Student: The target is a DUF1987 domain-containing protein from a Bacteroidota bacterium.

Target sequence: MNETLFIESTEFTPEIIFNLSQRKLLFKGVSRPEDVIKFYQPAIQWLKDLEQKIRTQADMRYSIPSLHVEFRMSYFNSASSKMLLEILQILRQIREMGVEILIDWYYDANDEAMYEDGMDLSDAVDIPFTYHPIPS

Starting minibinder: DDDEREELMREIARLMRELIELLIAAVRAARDPDLSPEERRQALAVVKFEVRMEAREIRFLMEELAEEQ

In silico complex, binder last:
Amino acid sequence: MNETLFIESTEFTPEIIFNLSQRKLLFKGVSRPEDVIKFYQPAIQWLKDLEQKIRTQADMRYSIPSLHVEFRMSYFNSASSKMLLEILQILRQIREMGVEILIDWYYDANDEAMYEDGMDLSDAVDIPFTYHPIPS
Amino acid sequence: DDDEREELMREIARLMRELIELLIAAVRAARDPDLSPEERRQALAVVKFEVRMEAREIRFLMEELAEEQ
């Protein structure tokens, strides 16, 4: 599997940076892709490959004791929310195999809806999030 | 423009149909005897999240439709 994934942001799609050696995953920006499944497929596949690698290689967990996941989304539409839910469900599966999953959810302090999005996602996937309001 | 208005109305209708399907899924999860209490709770939490996302998008589109008048 590739050690990194990098997707540059556009007006309609977020920046996505996965770095396995650093154990860091980042989602940042706006998400309203024209083809939401096509946009998220590389990220979803990368995480599925990681899950499979951990499942089949018993020593892999020693090299990945944790993953730090940052969500810095300013907006996402309903179609994107389904993809984020799928991503978090894969992270849930990885967590069940013994990898600590640390979710940091950043939101504009004035954006109560984005804060609520994080709380609802956390409840839906049963992973605690840490919430970081960003002052305007 | 009548074409832009019709596009907005079609998208709102599509989202409303999806919302109905989500509510049906909630009833099915609530009644499913094969789900553990935790599985049921998580299924309903997913529906709650998706309903909120779709309701928010519907409200945004309805506001845009009103401005196209």

Tutor: Every structure and binding effect we discuss is computed, not measured.

Student: What happens with Phe49Val, Arg52Tyr and Met53Ser in the binder?

Tutor: Phe49 rests on target Ser81, Asp117, Asp120 and Leu121, Arg52 forms salt bridges with target Glu116, Asp117 and Asp120, and Met53 meets target Phe76, Ser78, Ser81 and Asp117. Replacing all three is predicted to be severely damaging. No reliable binding pose emerges, probably because nonpolar bulk and charge pairing disappear together.

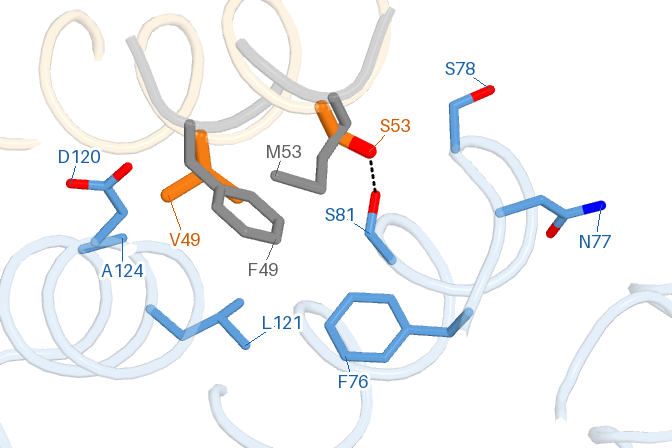
Phe49Val and Met53Ser near target Phe76, Ser81 and Leu121, with old side chains gray, new ones orange and target residues blue. Here and below, any dashes link polar atoms that lie close in one sampled model; the discussion ignores those that don't recur across predictions.

Student: Ala45 lies against target Asp123 and Ala124. What about Ala45Leu?

Tutor: It is predicted to be tolerated, with no real change. Leucine touches only Asp123 of that pair, so there seems to be room but little reward. The starting design remains the parent sequence, on which further substitutions are made.

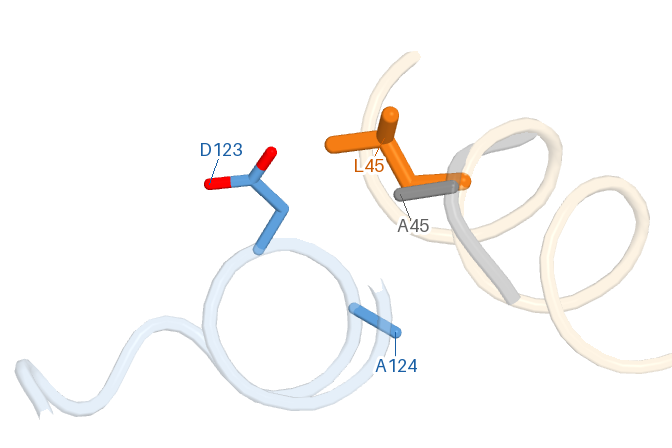
Ala45Leu beside target Asp123 and Ala124.

Student: And Ala45Glu with Arg52Tyr and Arg56Leu?

Tutor: Ala45 adjoins target Asp123, and both arginines pair with target Asp117. This design is predicted to be strongly damaging and cannot be placed on the target with confidence. Removing two positive charges and adding a negative one probably suits this acidic surface poorly.

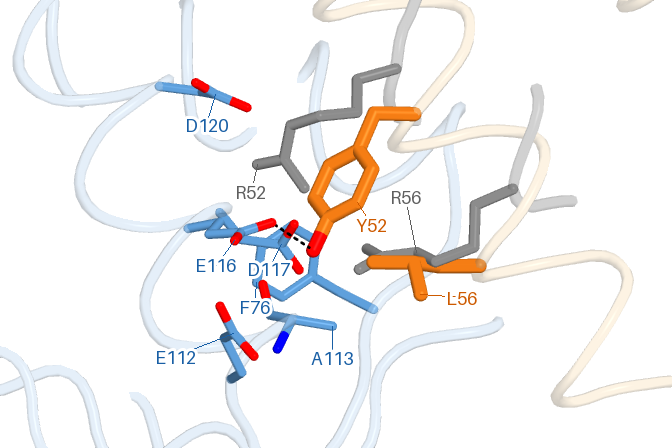
Arg52Tyr and Arg56Leu near target Glu116, Asp117 and Asp120.

Student: Glu57 hydrogen-bonds to the backbone and side chain of target Ser78. How does Glu57Asp fare?

Tutor: The substitution is predicted to be advantageous and enters the parent sequence. Aspartate keeps both bonds and also nestles against target Asn77 and Ser78, although Phe49 loses touch with target Asp117. Being one carbon shorter may let the same acidic group fit more snugly.

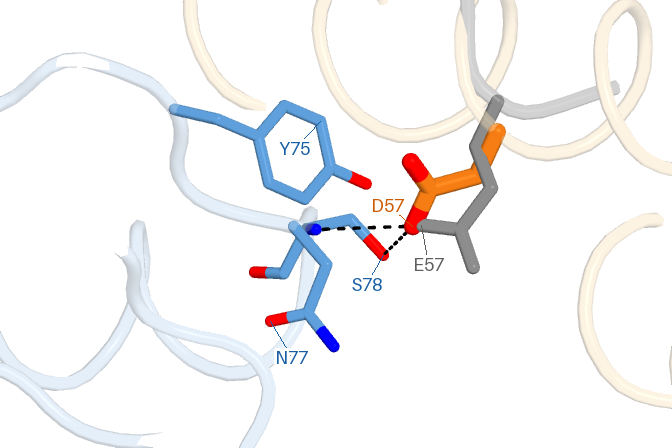
Glu57Asp beside target Tyr75, Asn77 and Ser78.

Student: What follows from Glu50Tyr, Glu54Tyr and Asp57Leu?

Tutor: Glu50 lies against target Lys82 and Leu85, Glu54 pairs with that lysine, and Asp57 bonds to target Ser78. The combination is predicted to be damaging. Tyr50 only grazes the target, and the other two make no lasting contact. The binder's first helix picks up contacts with target Ser78 and Lys82, apparently too little to replace the lost polar interactions.

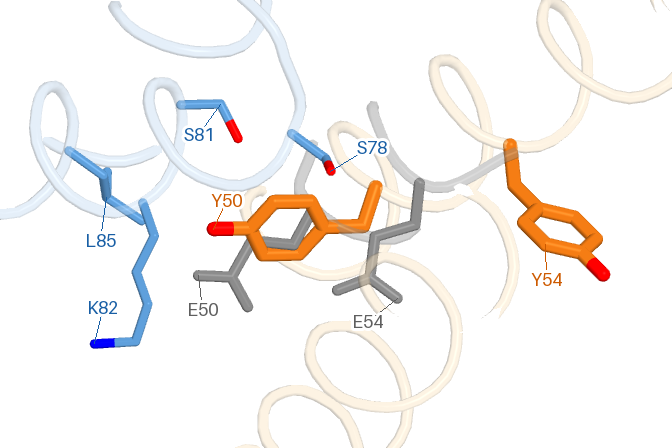
Glu50Tyr and Glu54Tyr near target Ser78, Lys82 and Leu85.

Student: How about Glu18Asp, Gln42Asn, Phe49Asn and Arg56His?

Tutor: Glu18 pairs with target Lys82, Gln42 hydrogen-bonds to target Arg92, Phe49 covers target Leu85 and Leu121, and Arg56 engages the target's Asp117 and Phe76 backbone. The set is predicted to be very damaging, leaving no credible pose. Polar asparagine facing two leucines is a plausible cause, though it is not isolated here.

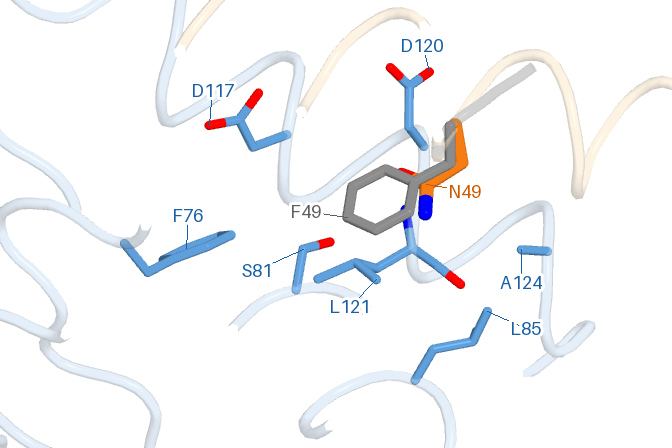
Phe49Asn near target Ser81, Leu85 and Leu121.

Student: What do Glu38Leu, Glu50Asp and Glu54Ala do?

Tutor: Glu38 sits near the like-charged target Asp126, Glu50 touches target Lys82 and Leu85, and Glu54 meets target Ser78 and Lys82. Together the substitutions are predicted to be severely damaging. Asp50 forms a salt bridge with target Lys82, while Leu38 and Ala54 make only faint contact. Reduced packing may contribute, but the contacts don't explain so large a drop.

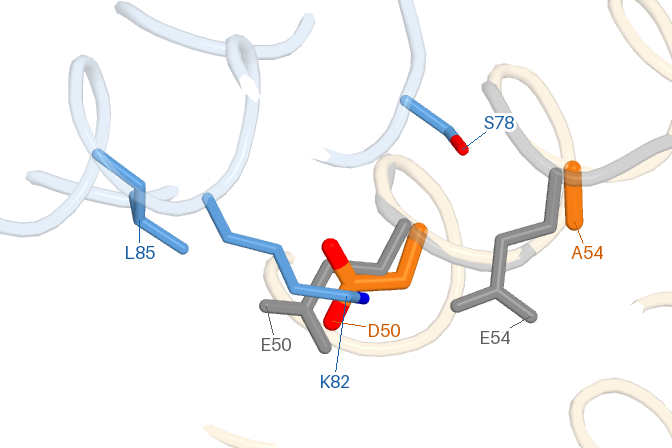
Glu50Asp and Glu54Ala near target Ser78, Lys82 and Leu85.

Student: Phe49 spans target Ser81, Leu85, Asp120 and Leu121. What about Phe49Leu alone?

Tutor: That is predicted to be damaging. Leucine reaches only the last two of those residues. Hydrophobicity alone seems insufficient, and the broad aromatic ring is probably what lets this position cover the whole patch.

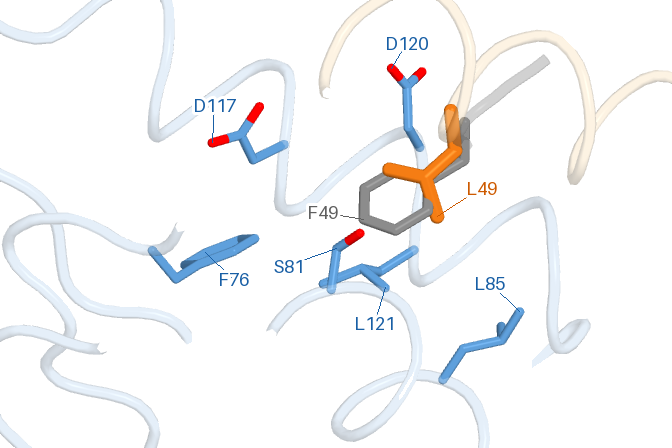
Phe49Leu near target Ser81, Leu85, Asp120 and Leu121.

Student: What comes of Glu38His, Gln42Leu, Arg52Lys and Glu54Lys?

Tutor: Glu38 faces target Asp126, Gln42 bonds to target Arg92, Arg52 pairs with target Asp117 and Asp120, and Glu54 with target Lys82. This design is predicted to be advantageous and becomes the parent sequence. His38 hydrogen-bonds to target Asp126, Leu42 leans on the same residue, Lys52 keeps both salt bridges, and Lys54 brushes target Ser78. The bridges from binder positions 18, 48 and 54 are lost. Less repulsion from the target's acids may outweigh that, though no single substitution can take the credit.

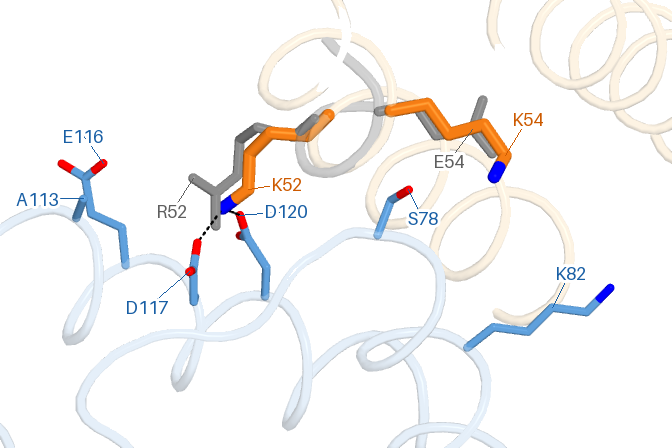
Arg52Lys and Glu54Lys near target Ser78, Lys82, Asp117 and Asp120.

Student: Ala45 still touches target Asp123 and Ala124. How does Ala45Lys compare?

Tutor: It is predicted to be tolerated, without gain, so the parent sequence stands. Lysine keeps both contacts and adds a salt bridge to target Asp123, but His38 loses its bond to target Asp126. The two effects may cancel.

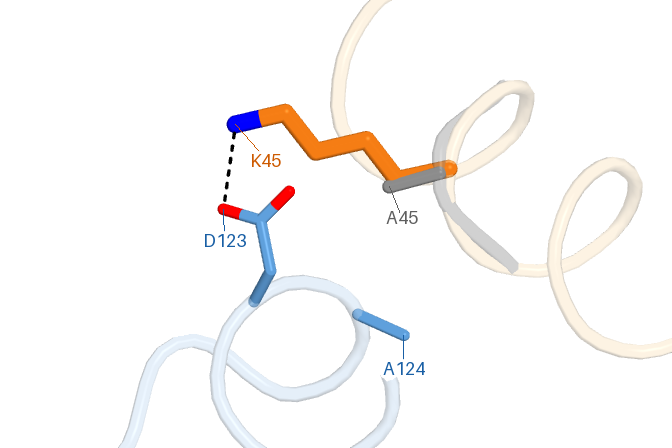
Ala45Lys beside target Asp123 and Ala124.

Student: And His38Tyr, Phe49Leu, Lys52Asn and Asp57Ala?

Tutor: His38 bonds to target Asp126, Phe49 covers the patch around target Leu121, Lys52 pairs with target Asp117 and Asp120, and Asp57 holds target Ser78. Changing them all is predicted to be highly damaging, and no dependable pose results. Phe49Leu is unfavorable even alone, and the rest probably weaken polar anchors along the helix.

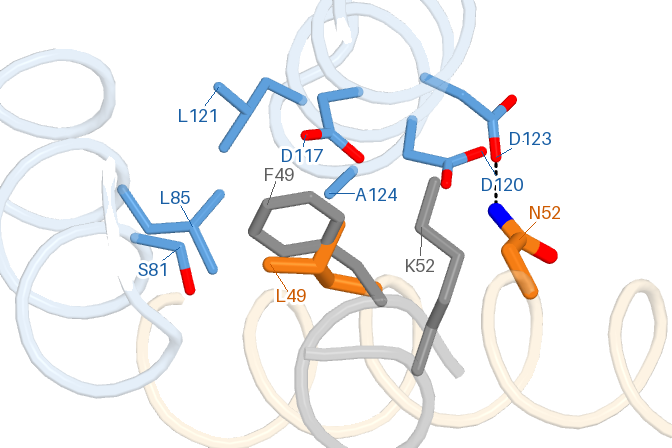
Phe49Leu and Lys52Asn near target Asp117, Asp120 and Leu121.

Student: What is the effect of Ile24Ala, Val46Ala, Glu50Leu and Arg56Asn?

Tutor: Ile24 has no stable contact, Val46 touches target Ala124, Glu50 touches target Leu85, and Arg56 pairs with target Asp117. The design is predicted to be tolerated, about level with the parent sequence, and is not kept. Ala46 and Leu50 both meet target Leu85, Leu50 also reaches target Lys82, and Lys54 bonds to target Ser78. These gains may offset the salt bridge lost with Asn56.

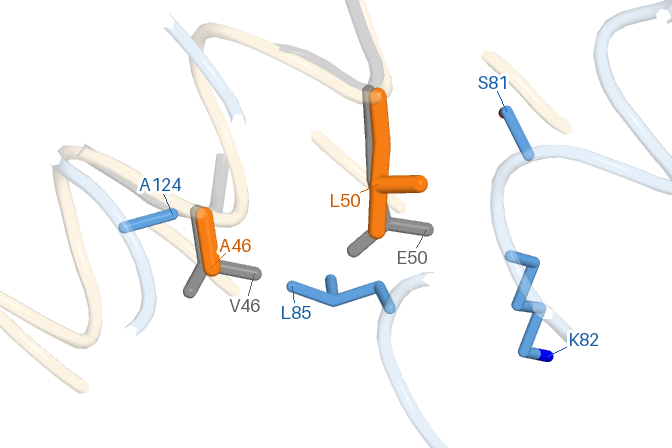
Glu50Leu and Val46Ala near target Lys82, Leu85 and Ala124.

Student: Lys52 bridges target Asp117 and Asp120. What does Lys52Arg do?

Tutor: Restoring arginine is predicted to be damaging. It makes the same salt bridges, and Lys48 and Met53 even regain contacts with those acids, so the contacts don't account for the result. Lysine is simply favored in this background.

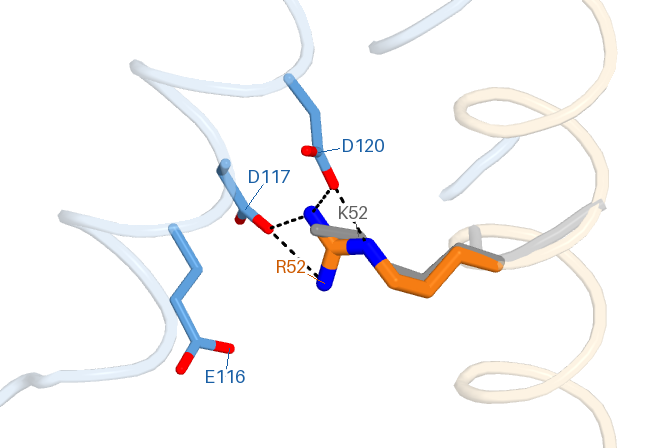
Lys52Arg near target Glu116, Asp117 and Asp120.

Student: How do Leu19Ile, Ala45Leu and Val46Ala fare?

Tutor: Leu19 has no regular target partner, Ala45 touches target Asp123 and Ala124, and Val46 shares the latter. The trio is predicted to be advantageous and joins the parent sequence. Leu45 covers both target residues, Ala46 makes only light contact, and Ile19 makes none that lasts. His38 adds packing against target Asp126, while Phe49 leaves target Leu85. Since Ala45Leu alone is neutral in the starting design, leucine may benefit from a smaller neighbor or from the other intervening changes.

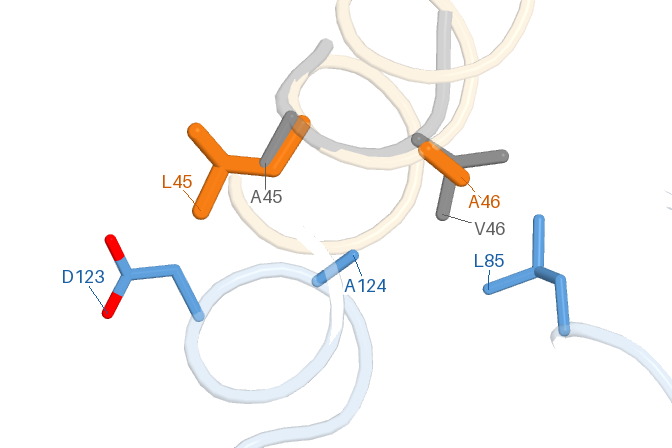
Ala45Leu and Val46Ala near target Leu85, Asp123 and Ala124.

Student: What about Leu15Glu, Leu42Val, Lys52Arg and Arg56Pro?

Tutor: Leu15 skims target Ser78, Leu42 rests on target Asp126, and Lys52 and Arg56 both pair with target Asp117. This design is predicted to be strongly damaging. Glu15 and Pro56 hold no contact, Val42 hardly reaches the target, and Asp57 loses part of its grip on target Ser78. Proline lacks the backbone NH that helices use for hydrogen bonding, so it may distort this one, adding to the cost of Lys52Arg.

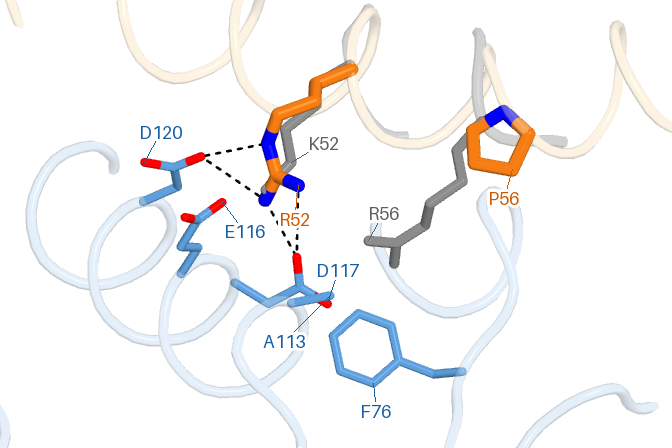
Lys52Arg and Arg56Pro near target Phe76, Asp117 and Asp120.

Student: Glu67, near the end of the second helix, has no persistent target contact. What happens with Glu67Ala?

Tutor: It is predicted to be tolerated, with no clear difference. Alanine also stays off the target, which is the likely reason. The parent sequence is unchanged.

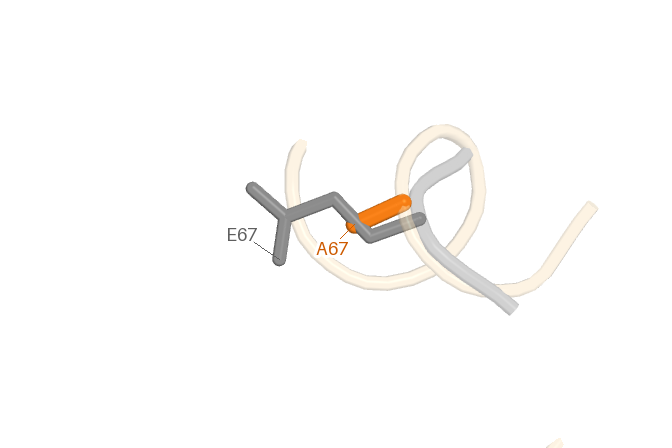
Glu67Ala, with no target residue close enough to draw.

Student: Ala43, on the same helix, also lacks a steady partner. And Ala43Met?

Tutor: This too is predicted to be tolerated, and is not carried forward. Phe49 picks up target Asp117, but methionine finds no contact, so its extra bulk appears to go unused.

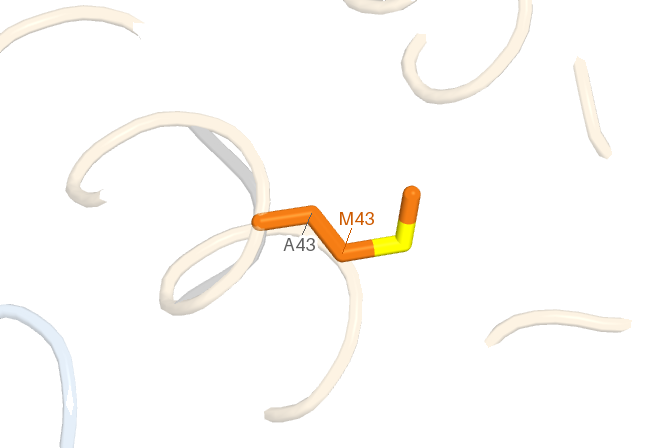
Ala43Met, with no target residue within drawing range.

Student: What do Glu6Arg, Leu35Ile and Arg59Ala bring?

Tutor: They sit in the first helix, the loop and the second helix, respectively, none in steady contact with the target. The combination is predicted to be tolerated but leaves the parent sequence in place. Phe49 again gains target Asp117, while the new residues remain outside the interface, probably explaining the neutral result.

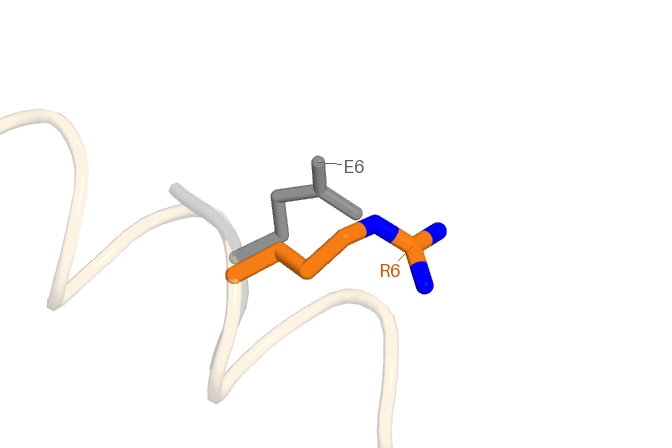
Glu6Arg, with no target residue near enough to show.

Student: Met53 lies against target Phe76, Ser78 and Ser81. How does Met53Asp fare?

Tutor: It is predicted to be severely damaging. The binder shifts, with Asp53 hydrogen-bonding to target Ser78 while His38 and Leu42 let go of target Asp126. Burying a charge beside the target's phenylalanine is likely costly, and the new bonds apparently cannot compensate.

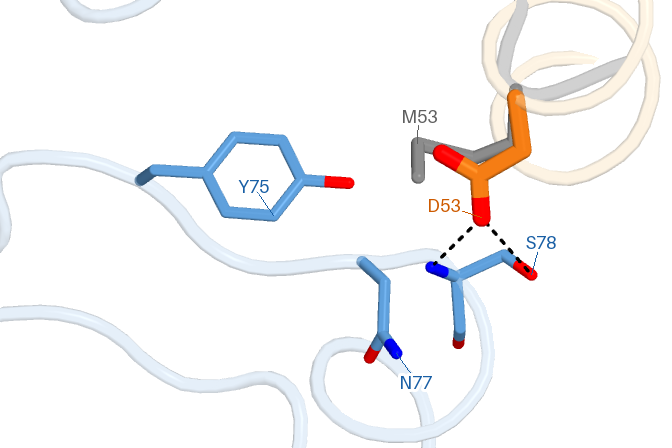
Met53Asp near target Tyr75, Asn77 and Ser78, with the old binder laid onto the new pose.

Student: Which design is best overall?

Tutor: The one carrying Leu19Ile, Glu38His, Gln42Leu, Ala45Leu, Val46Ala, Arg52Lys, Glu54Lys and Glu57Asp. Together these are predicted to be highly advantageous over the start, with a confidently modelled interface.

Final sequence: DDDEREELMREIARLMREIIELLIAAVRAARDPDLSPHERRLALLAVKFEVKMKARDIRFLMEELAEEQ

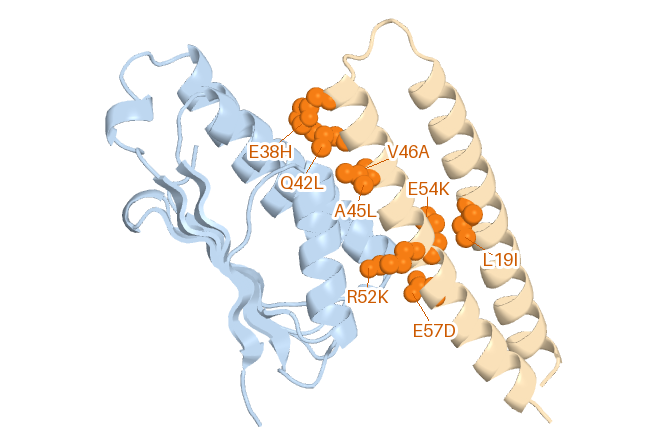
The final complex, with the target pale blue, the binder pale orange and side chains that differ from the start as orange spheres.

Student: So what does this target want from a binder?

Tutor: The predictions favor an interface carried by the binder's second helix, with a nonpolar center. Aromatic Phe49 covers target Ser81, Asp120 and Leu121, and Met53 lies against target Phe76, Ser78 and Ser81. Beside them, positive charge suits target Asp117 and Asp120, with lysine preferred to arginine at position 52. Arg56 adds a salt bridge, though one design does without it at no net cost.

At one end, the short acid Asp57 is favored for hydrogen bonding to target Ser78. At the other, His38 and Leu42 meet target Asp126, and Leu45, beside a small Ala46, covers target Asp123 and Ala124. Those four, like Lys54, show a benefit only within groups of substitutions.

The predictions argue against shrinking Phe49 or putting an acid at position 53. Combined substitutions also suggest avoiding the loss of both positive charges at 52 and 56, the loss of Asp57's hydrogen bonds, and proline within the binding helix. Changes confined to positions outside the interface make little predicted difference.